# Mutating an antibody Fv against an acyl carrier protein

The target was an acyl carrier protein from the Bacteroidota/Chlorobiota group: MSTIINRDSLLELLSTRLQLLEIEKGDVDTEQSLFEQGILDSLSFLEFAVEIEGKYDIELDFSELEPTEFNSIEKLSKIIENAN

The starting Fv, with heavy chain (HC) and light chain (LC) each numbered sequentially: VH: DVQLQESGPSLVKPSQTLSLTCSVTGDSKRIKILSWIRKFPGNRLEYMGYVRDDGSTYYNPSLKSRISITRDTSKNQYYLDLNSVTTEDTATYYCANGIGVYWGQGTLVTVSA VL: DIVLTQSPATLSVTPGNSVSLSCRASQSVIPFLHWYQQKSHESPRLLIKFAMVRESGIPSRFSGSGSGTDFTLSINSVETEDFGMYFCQQSLEQPRTFGGGTKLEIK

Computed backbone of the complex, before any changes:
């Protein structure tokens, strides 16, 4: 279903960052905060947001969201699914 | 752009309900979360709560269920009701979106007999 | 509730000098820490969002940094229009909370 496809797609977008951090895709907790896992910081989060907007042709405004709505792969997948 | 403006009474008597309106003009679709924040004498800011575009709400437990935040989508207006006010509720009240990208100008409400 | 402790409470500075304002959180809030300026009789104005991202229209002399629990707002070469109150806010957990503020005043 589209949520599973979006999850895998988002992990692929992170692949270069994960490689630099020496983290395997399978070791990413898709339900936990990407910030708490050390995968994203403020700058890389903004870069990731731009990549998501481009890939899915959507507009994201994280200033209008609660962190629990976007801070994990699962939450981002739901935002993408609902925007389509 | 988005513009926010608070309106309502500047003086409310103790035990009454404080009712304020936040009017939104401009690109109102950008507002997903509309929050109320107040600033007490002495520069202390308190986050009061919000209403979302889907109608769900959050209220700060410090307000002990005295608070209600609602919206009228046809008028692009948001409302704050704070029941059973005391002089401790004297503050400048602001509406703001999201994390506070846009703020209203604020309205001072004095609670006094 | 997440407590934000701002220091110093008051900072006196001669225009042209640089300053740093501190906001310390009782637990990690990265990157959900935001900085606002509030001048007398005005509404708060967002300066820095998500710890380090300058809001559109904010002069480049303002910058934010931080890690985990310790966040800094830096103002390089303070100008006279910069005097006023500065607040941090965390948006990680409800209730969202604000720091007690730092007053920036002319020396």
């Amino acid at each position: 279903m589209s949520t599973i496809i979006n999850r895998d797609s988002l992990l692929e977008l992170l692949s270069t960052r994960l490689q630099l951090l020496e983290i395997e895709k399978g070791d990413v907790d898709t339900e936990q905060s990407l910030f708490e896992q050390g995968i994203l910081d403020s700058l890389s989060f903004l870069e990731f947001a731009v990549e998501i907007e481009g890939k899915y042709d959507i507009e994201l405004d994280f200033s209008e969201l609660e962190p629990t709505e976007f801070n994990s792969i699962e939450k981002l997948s739901k935002i993408i699914e609902n925007a389509n | 752009d988005v513009q926010l403006q608070e309106s309502g009474p500047s003086l409310v008597k103790p035990s009454q309900t404080l009712s304020l309106t936040c009017s939104v003009t401009g690109d109102s679709k950008r507002i997903k979360i509309l929050s109320w924040i107040r600033k007490f004498p002495g520069n202390r800011l308190e986050y009061m709560g919000y209403v979302r575009d889907d109608g769900s709400t959050y209220y700060n437990p410090s307000l002990k269920s005295r608070i209600s935040i609602t919206r009228d989508t046809s008028k692009n207006q948001y409302y704050l009701d704070l029941n059973s006010v005391t002089t401790e509720d004297t503050a400048t009240y602001y509406c703001a979106n999201g994390i506070g990208v846009y703020w209203g100008q604020g309205t001072l409400v004095t609670v006094s007999a | 509730d997440i407590v934000l402790t701002q220091s110093p409470a008051t900072l006196s500075v001669t225009p042209g000098n640089s300053v740093s304002l501190s906001c310390r959180a009782s637990q990690s809030v990265i990157p959900f820490l935001h900085w606002y300026q509030q001048k007398s009789h005005e509404s708060p104005r967002l300066l820095i969002k998500f710890a380090m991202v300058r809001e559109s229209g904010i002069p480049s002399r303002f910058s934010g940094s931080g890690s985990g629990t310790d966040f800094t707002l830096s103002i390089n070469s303070v100008e006279t229009e910069d005097f006023g109150m500065y607040f941090c806010q965390q948006s990680l957990e409800q209730p969202r909370t604000f720091g007690g503020g730092t007053k920036l005043e002319i020396k």

All structures and outcomes here are model predictions, and none was measured in an experiment.

Step 1. HC I33M/R52K changed two CDR residues. HC I33 had packed against target E64 and L65, with a backbone hydrogen bond to E64, while HC R52 formed a salt bridge with target E69. The predicted outcome was a gain in binding, and this became the parent sequence. Lysine kept the bridge, and methionine kept the hydrogen bond while shifting its packing to L65 and E66. Its flexibility may suit this target loop, though either mutation could have been responsible.

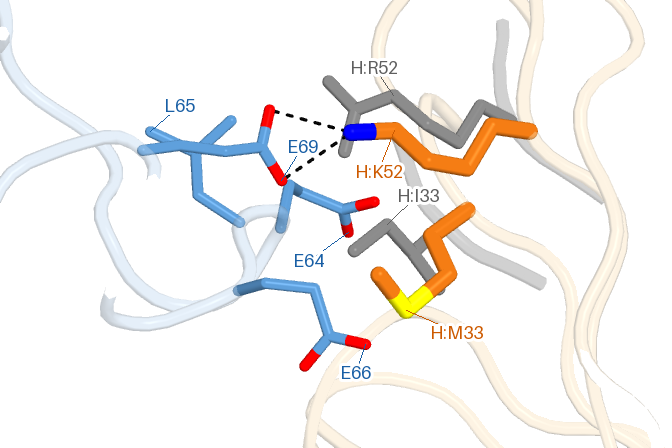
HC I33M/R52K near target E64, L65, E66 and E69, with old side chains gray, new ones orange and target residues blue. Each close-up shows one of several predicted models, with close polar atoms joined by dashes; only those that persist from model to model count as bonds in the text.

Step 2. In HC K32N/LC P31W/LC S91F, the original lysine had a backbone hydrogen bond to target E64, the proline rested on target F35 and S42, and the serine grazed E66 and P67. The combination was predicted to be strongly unfavorable for binding and was dropped. Tryptophan added contacts with target D41 and F45, and phenylalanine settled on P67. However, the hydrogen bond disappeared and LC F50 left target F62, suggesting that the added bulk displaced existing contacts.

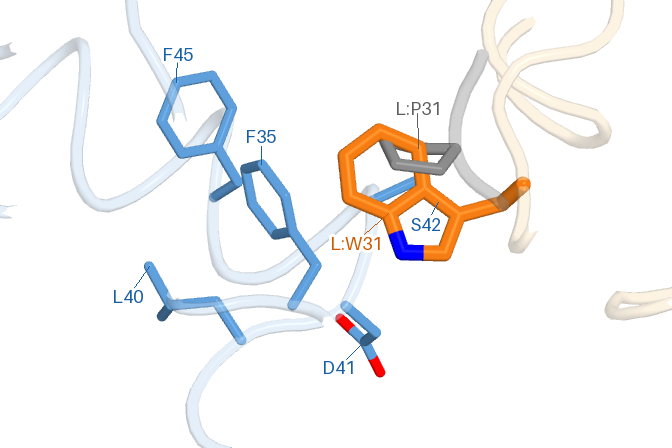
LC P31W beside target F35, D41, S42 and F45.

Step 3. HC L34W/LC Q94K replaced a leucine with no lasting target contact and a glutamine that hydrogen-bonded to target E66. Following these mutations, the Fv was expected to bind about as tightly as the parent sequence, which stayed in place. Tryptophan made no steady contact either, and lysine lay against E66 without forming a salt bridge. Extra packing on target S63 and P67 may have offset the lost hydrogen bond.

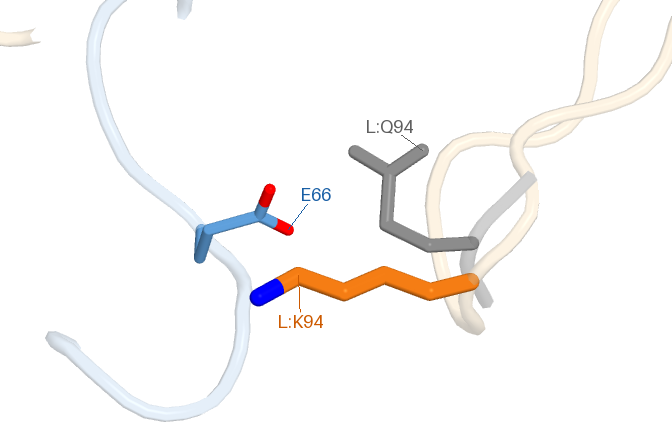
LC Q94K beside target E66.

Step 4. LC F32Y/R96P altered a phenylalanine nestled against target F35, P67 and F70, and an arginine paired with target E66. The variant was predicted to bind far worse and was discarded. The model could not place it reliably, so its contacts are unknown. A hydroxyl may be unwelcome in that nonpolar patch, while proline removes a positive charge and could distort CDR-L3.

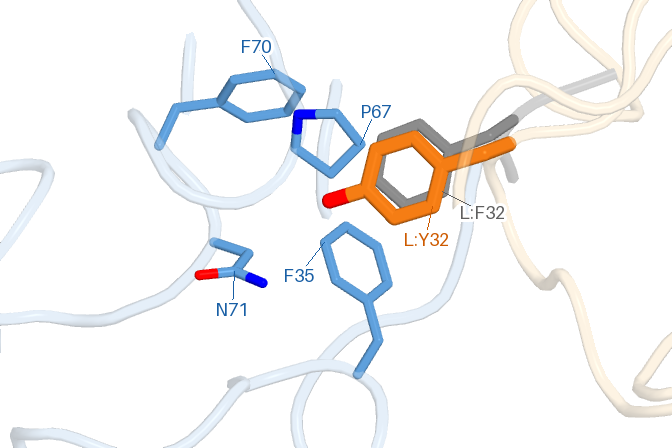
LC F32Y near target F35, P67 and F70.

Step 5. Next came HC Y50R/LC L92S. The tyrosine had packed against and hydrogen-bonded to target E66, while the leucine only brushed P67. The computed outcome was a gain in binding, giving a new parent sequence. HC R50 now formed a salt bridge with E66 in place of LC R96, and LC S92 remained peripheral. HC R30 also paired with target D61, although some contacts with E64 were lost. Better charge pairing along this acidic loop plausibly helped.

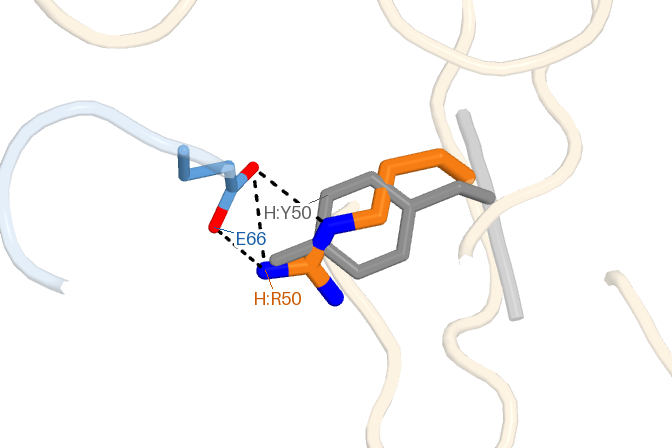
HC Y50R beside target E66.

Step 6. HC R50Y/LC I30L/LC Q94K involved the arginine and glutamine holding target E66, plus an isoleucine lightly touching target F35 and S42. The set was predicted to be unfavorable for binding and was not kept. Tyrosine regained its hydrogen bond, but lysine scarcely reached E66 and leucine stayed marginal. Contacts with E64 returned, yet the salt bridges to E66 and D61 were gone, which probably mattered more.

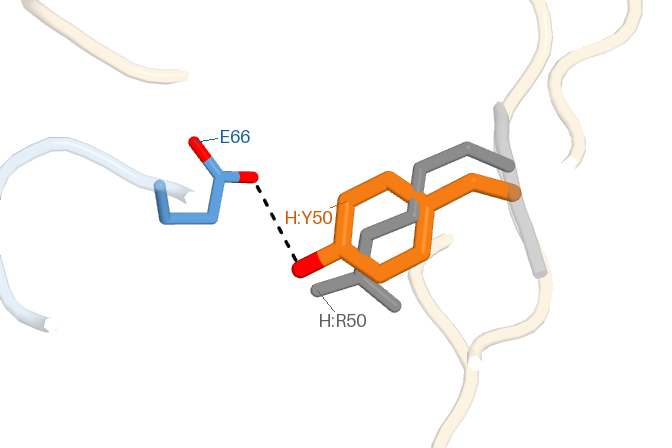
HC R50Y beside target E66.

Step 7. HC K52R/LC Q94K exchanged the lysine bridging to target E69 and the glutamine hydrogen-bonded to E66. With these mutations, the Fv was expected to bind less tightly, so the parent sequence stood. Arginine kept the E69 bridge, and the new lysine formed one with E66. The contacts do not explain the loss, a reminder that an added salt bridge need not improve a design.

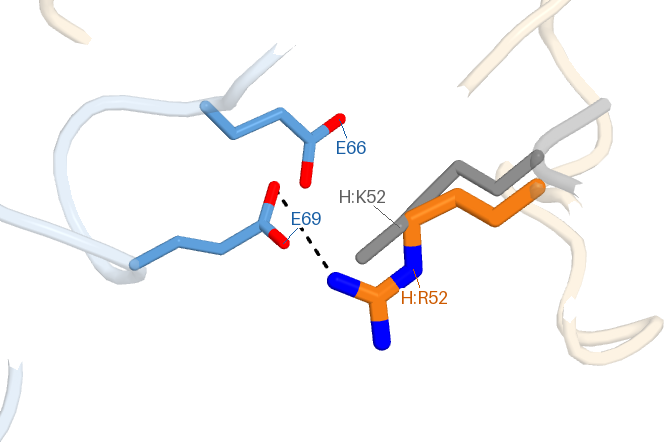
HC K52R near target E66 and E69.

Step 8. HC L34W/HC D53Y/LC P31L changed two residues without steady target contacts, along with the proline on target F35 and S42. The variant was predicted to bind better and became the parent sequence. Leucine extended the packing to target L46, and neighboring LC I30 settled against F35. Tyrosine just reached E69, tryptophan stayed out of contact, and HC R30 switched from target D61 to E59. Improved nonpolar packing and the removal of an acid near an acidic target are both plausible reasons.

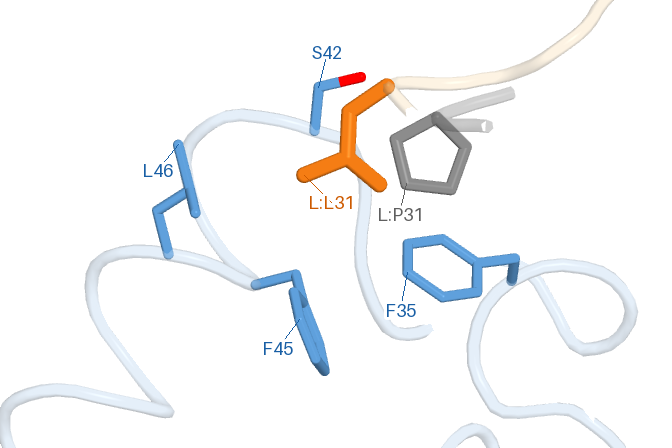
LC P31L beside target F35, S42, F45 and L46.

Step 9. HC M33I/R50Y restored starting residues in place of the methionine lying along target E64, L65 and E66 and the arginine paired with E66. The modelled outcome was a loss of binding, and the reversions were dropped. Isoleucine no longer packed on E66, and tyrosine hydrogen-bonded to it while LC R96 resumed its salt bridge. Backbone hydrogen bonds from HC G98 to target E64 and LC I30 to target S42 also vanished, hinting at a poorer overall fit.

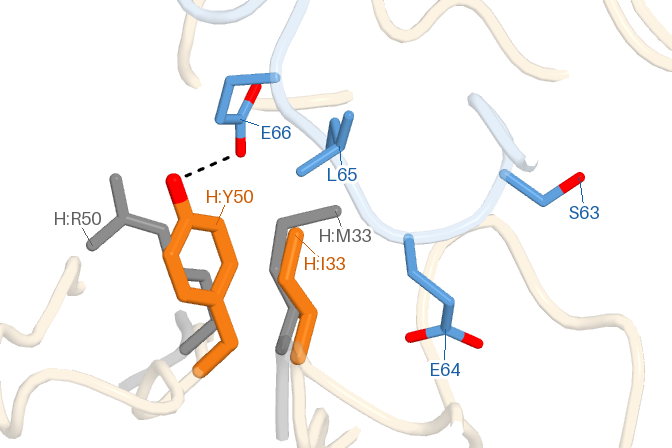
HC M33I/R50Y near target S63, E64, L65 and E66.

Step 10. HC G98V/LC Q94D replaced a CDR-H3 glycine whose backbone hydrogen-bonded to target E64, and the glutamine bonded to E66. The pair was predicted to be highly unfavorable for binding and was set aside. No dependable docking arrangement emerged. Valine may have crowded the close backbone approach, and aspartate would be expected to repel E66.

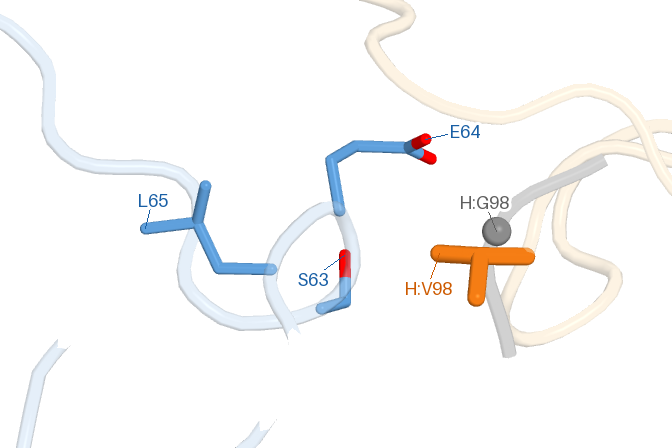
HC G98V near target S63, E64 and L65.

Step 11. HC Y53F/G98A changed the tyrosine skimming target E69 and the same glycine at E64. Following these mutations, the Fv was expected to bind much less tightly, and the parent sequence was retained. Phenylalanine made no stable contact. Alanine touched E64 without the hydrogen bond, and HC I99 lost its backbone pairing with target S63. Even a methyl group may push these backbones apart, although the alanine was not tested alone.

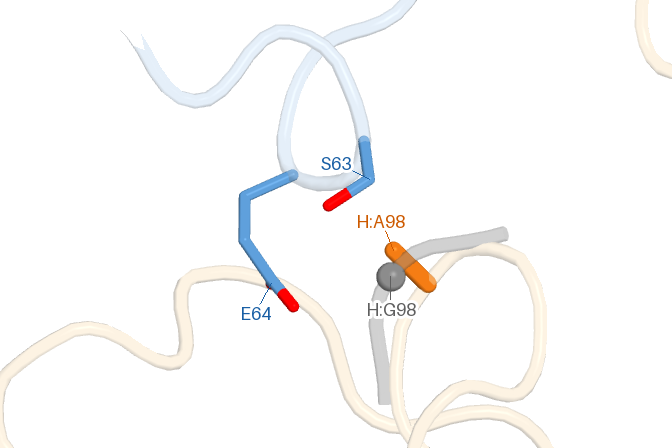
HC G98A beside target S63 and E64.

Step 12. HC R50N/N97D swapped the arginine bridging to target E66 and an asparagine hydrogen-bonded to E64. The variant was predicted to bind about as well and did not replace the parent sequence. The new asparagine hardly touched E66, and aspartate put a like charge beside E64. Compensation may explain the tolerance, since LC R96 took over the E66 bridge and HC R30 paired with target D61.

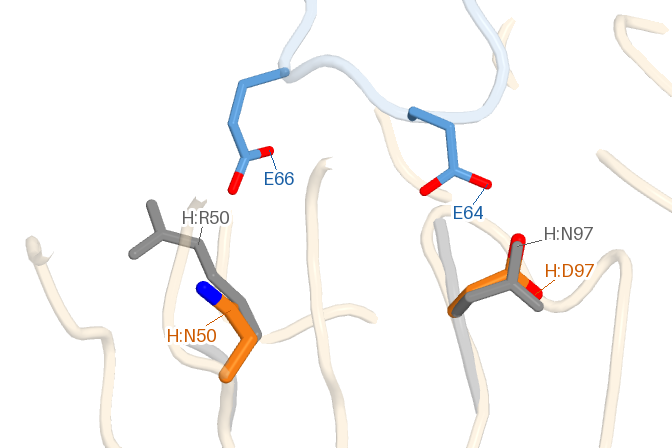
HC R50N/N97D near target E64 and E66.

Step 13. In HC K32T/R50E, the lysine had packed on target E64 and hydrogen-bonded to it through the backbone, while the arginine paired with E66. The predicted outcome was a large loss of binding, and the variant was dropped. Its position on the target was too uncertain to interpret. Removing positive charges and adding a negative one probably set up repulsion with the acidic loop.

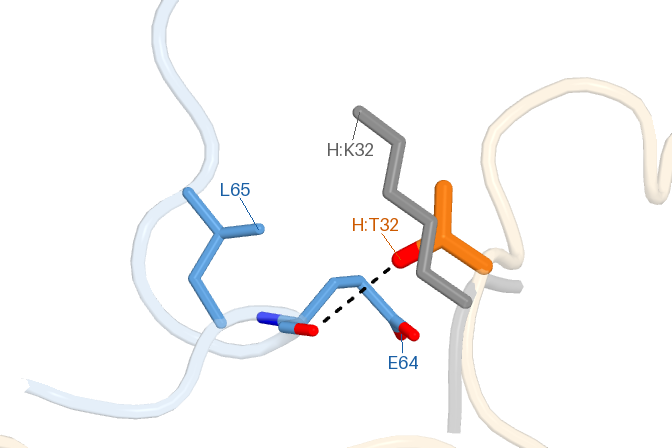
HC K32T beside target E64 and L65.

Step 14. HC R30K/HC M33H/LC I30M replaced the arginine paired with target E59, the methionine along E64 to E66, and the isoleucine contacting target F35 and S42. The combination was computed to be very unfavorable for binding and was not carried forward. Histidine hydrogen-bonded to E69 and the E64 backbone but lost the packing on L65. Lysine missed E59, and the new methionine kept F35 without the S42 hydrogen bond. These losses apparently outweighed the new polar contacts.

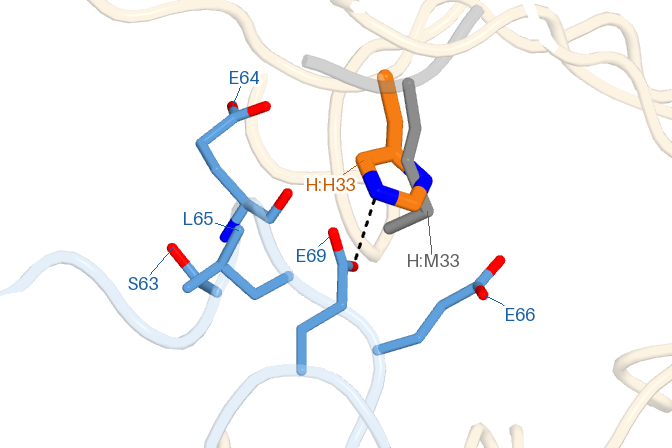
HC M33H near target E64, L65, E66 and E69.

Step 15. HC R30L/LC L31Y changed that same arginine at target E59 and the leucine covering target F35, S42 and L46. Afterward, the Fv was expected to bind far less tightly, leaving the parent sequence unchanged. The new leucine could not form a salt bridge, tyrosine traded L46 for target D41, and LC I30 lost its hydrogen bond to S42. As with tryptophan in step 2, a large ring may fit poorly here, though the lost charge could also account for the result.

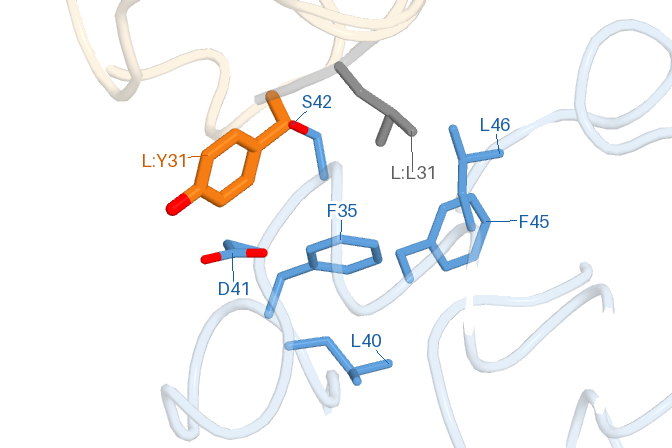
LC L31Y beside target F35, D41, S42 and L46.

Step 16. HC G98K/LC I30Y/LC L31Q altered the glycine bonded to target E64 and the aliphatic pair on target F35, S42 and L46. The variant was predicted to bind much worse and was discarded. The model found no convincing complex. Lysine probably lacked room despite its complementary charge, and the LC mutations may have spoiled the nonpolar packing.

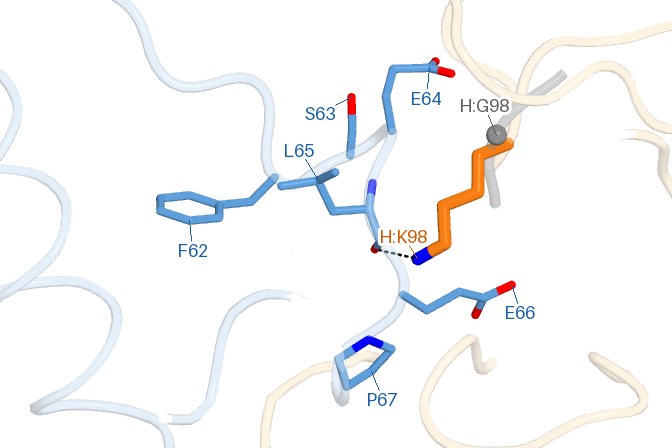
HC G98K near target S63, E64, L65 and E66.

The best design came from step 8 and carried HC I33M/L34W/Y50R/R52K/D53Y and LC P31L/L92S. It had a confidently modelled interface and was predicted to bind far better than the starting Fv.

Its sequence was: VH: DVQLQESGPSLVKPSQTLSLTCSVTGDSKRIKMWSWIRKFPGNRLEYMGRVKYDGSTYYNPSLKSRISITRDTSKNQYYLDLNSVTTEDTATYYCANGIGVYWGQGTLVTVSA VL: DIVLTQSPATLSVTPGNSVSLSCRASQSVILFLHWYQQKSHESPRLLIKFAMVRESGIPSRFSGSGSGTDFTLSINSVETEDFGMYFCQQSSEQPRTFGGGTKLEIK

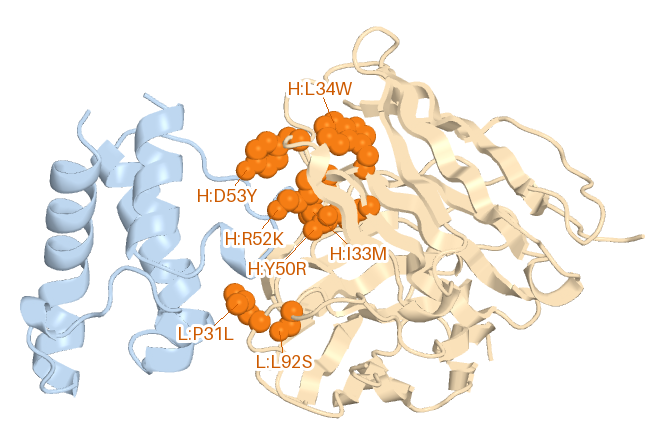
The final complex, with the target pale blue, the Fv pale orange and side chains that differ from the start as orange spheres.

For this target, the predictions favor positive charges facing the acidic stretch: HC R30 at E59, HC R50 at E66 and HC K52 at E69. They also favor a close approach to target S63 and E64, with backbone hydrogen bonds from HC K32, M33, G98 and I99, and neutral amides at HC N97 and LC Q94 bonding to target E64 and E66. The nonpolar surface appears to suit aliphatic LC I30 and L31 around target F35 and L46, aromatic LC F32 against F35, P67 and F70, and LC F50 against F62, with LC M52 and V53 also covering L46.

The predictions argue against any side chain at HC 98, large rings at LC 31, acids facing target E66, and lysine at LC 94, which never appeared in an improved variant. Because mutations were always tried in groups, these preferences remain inferences about individual positions.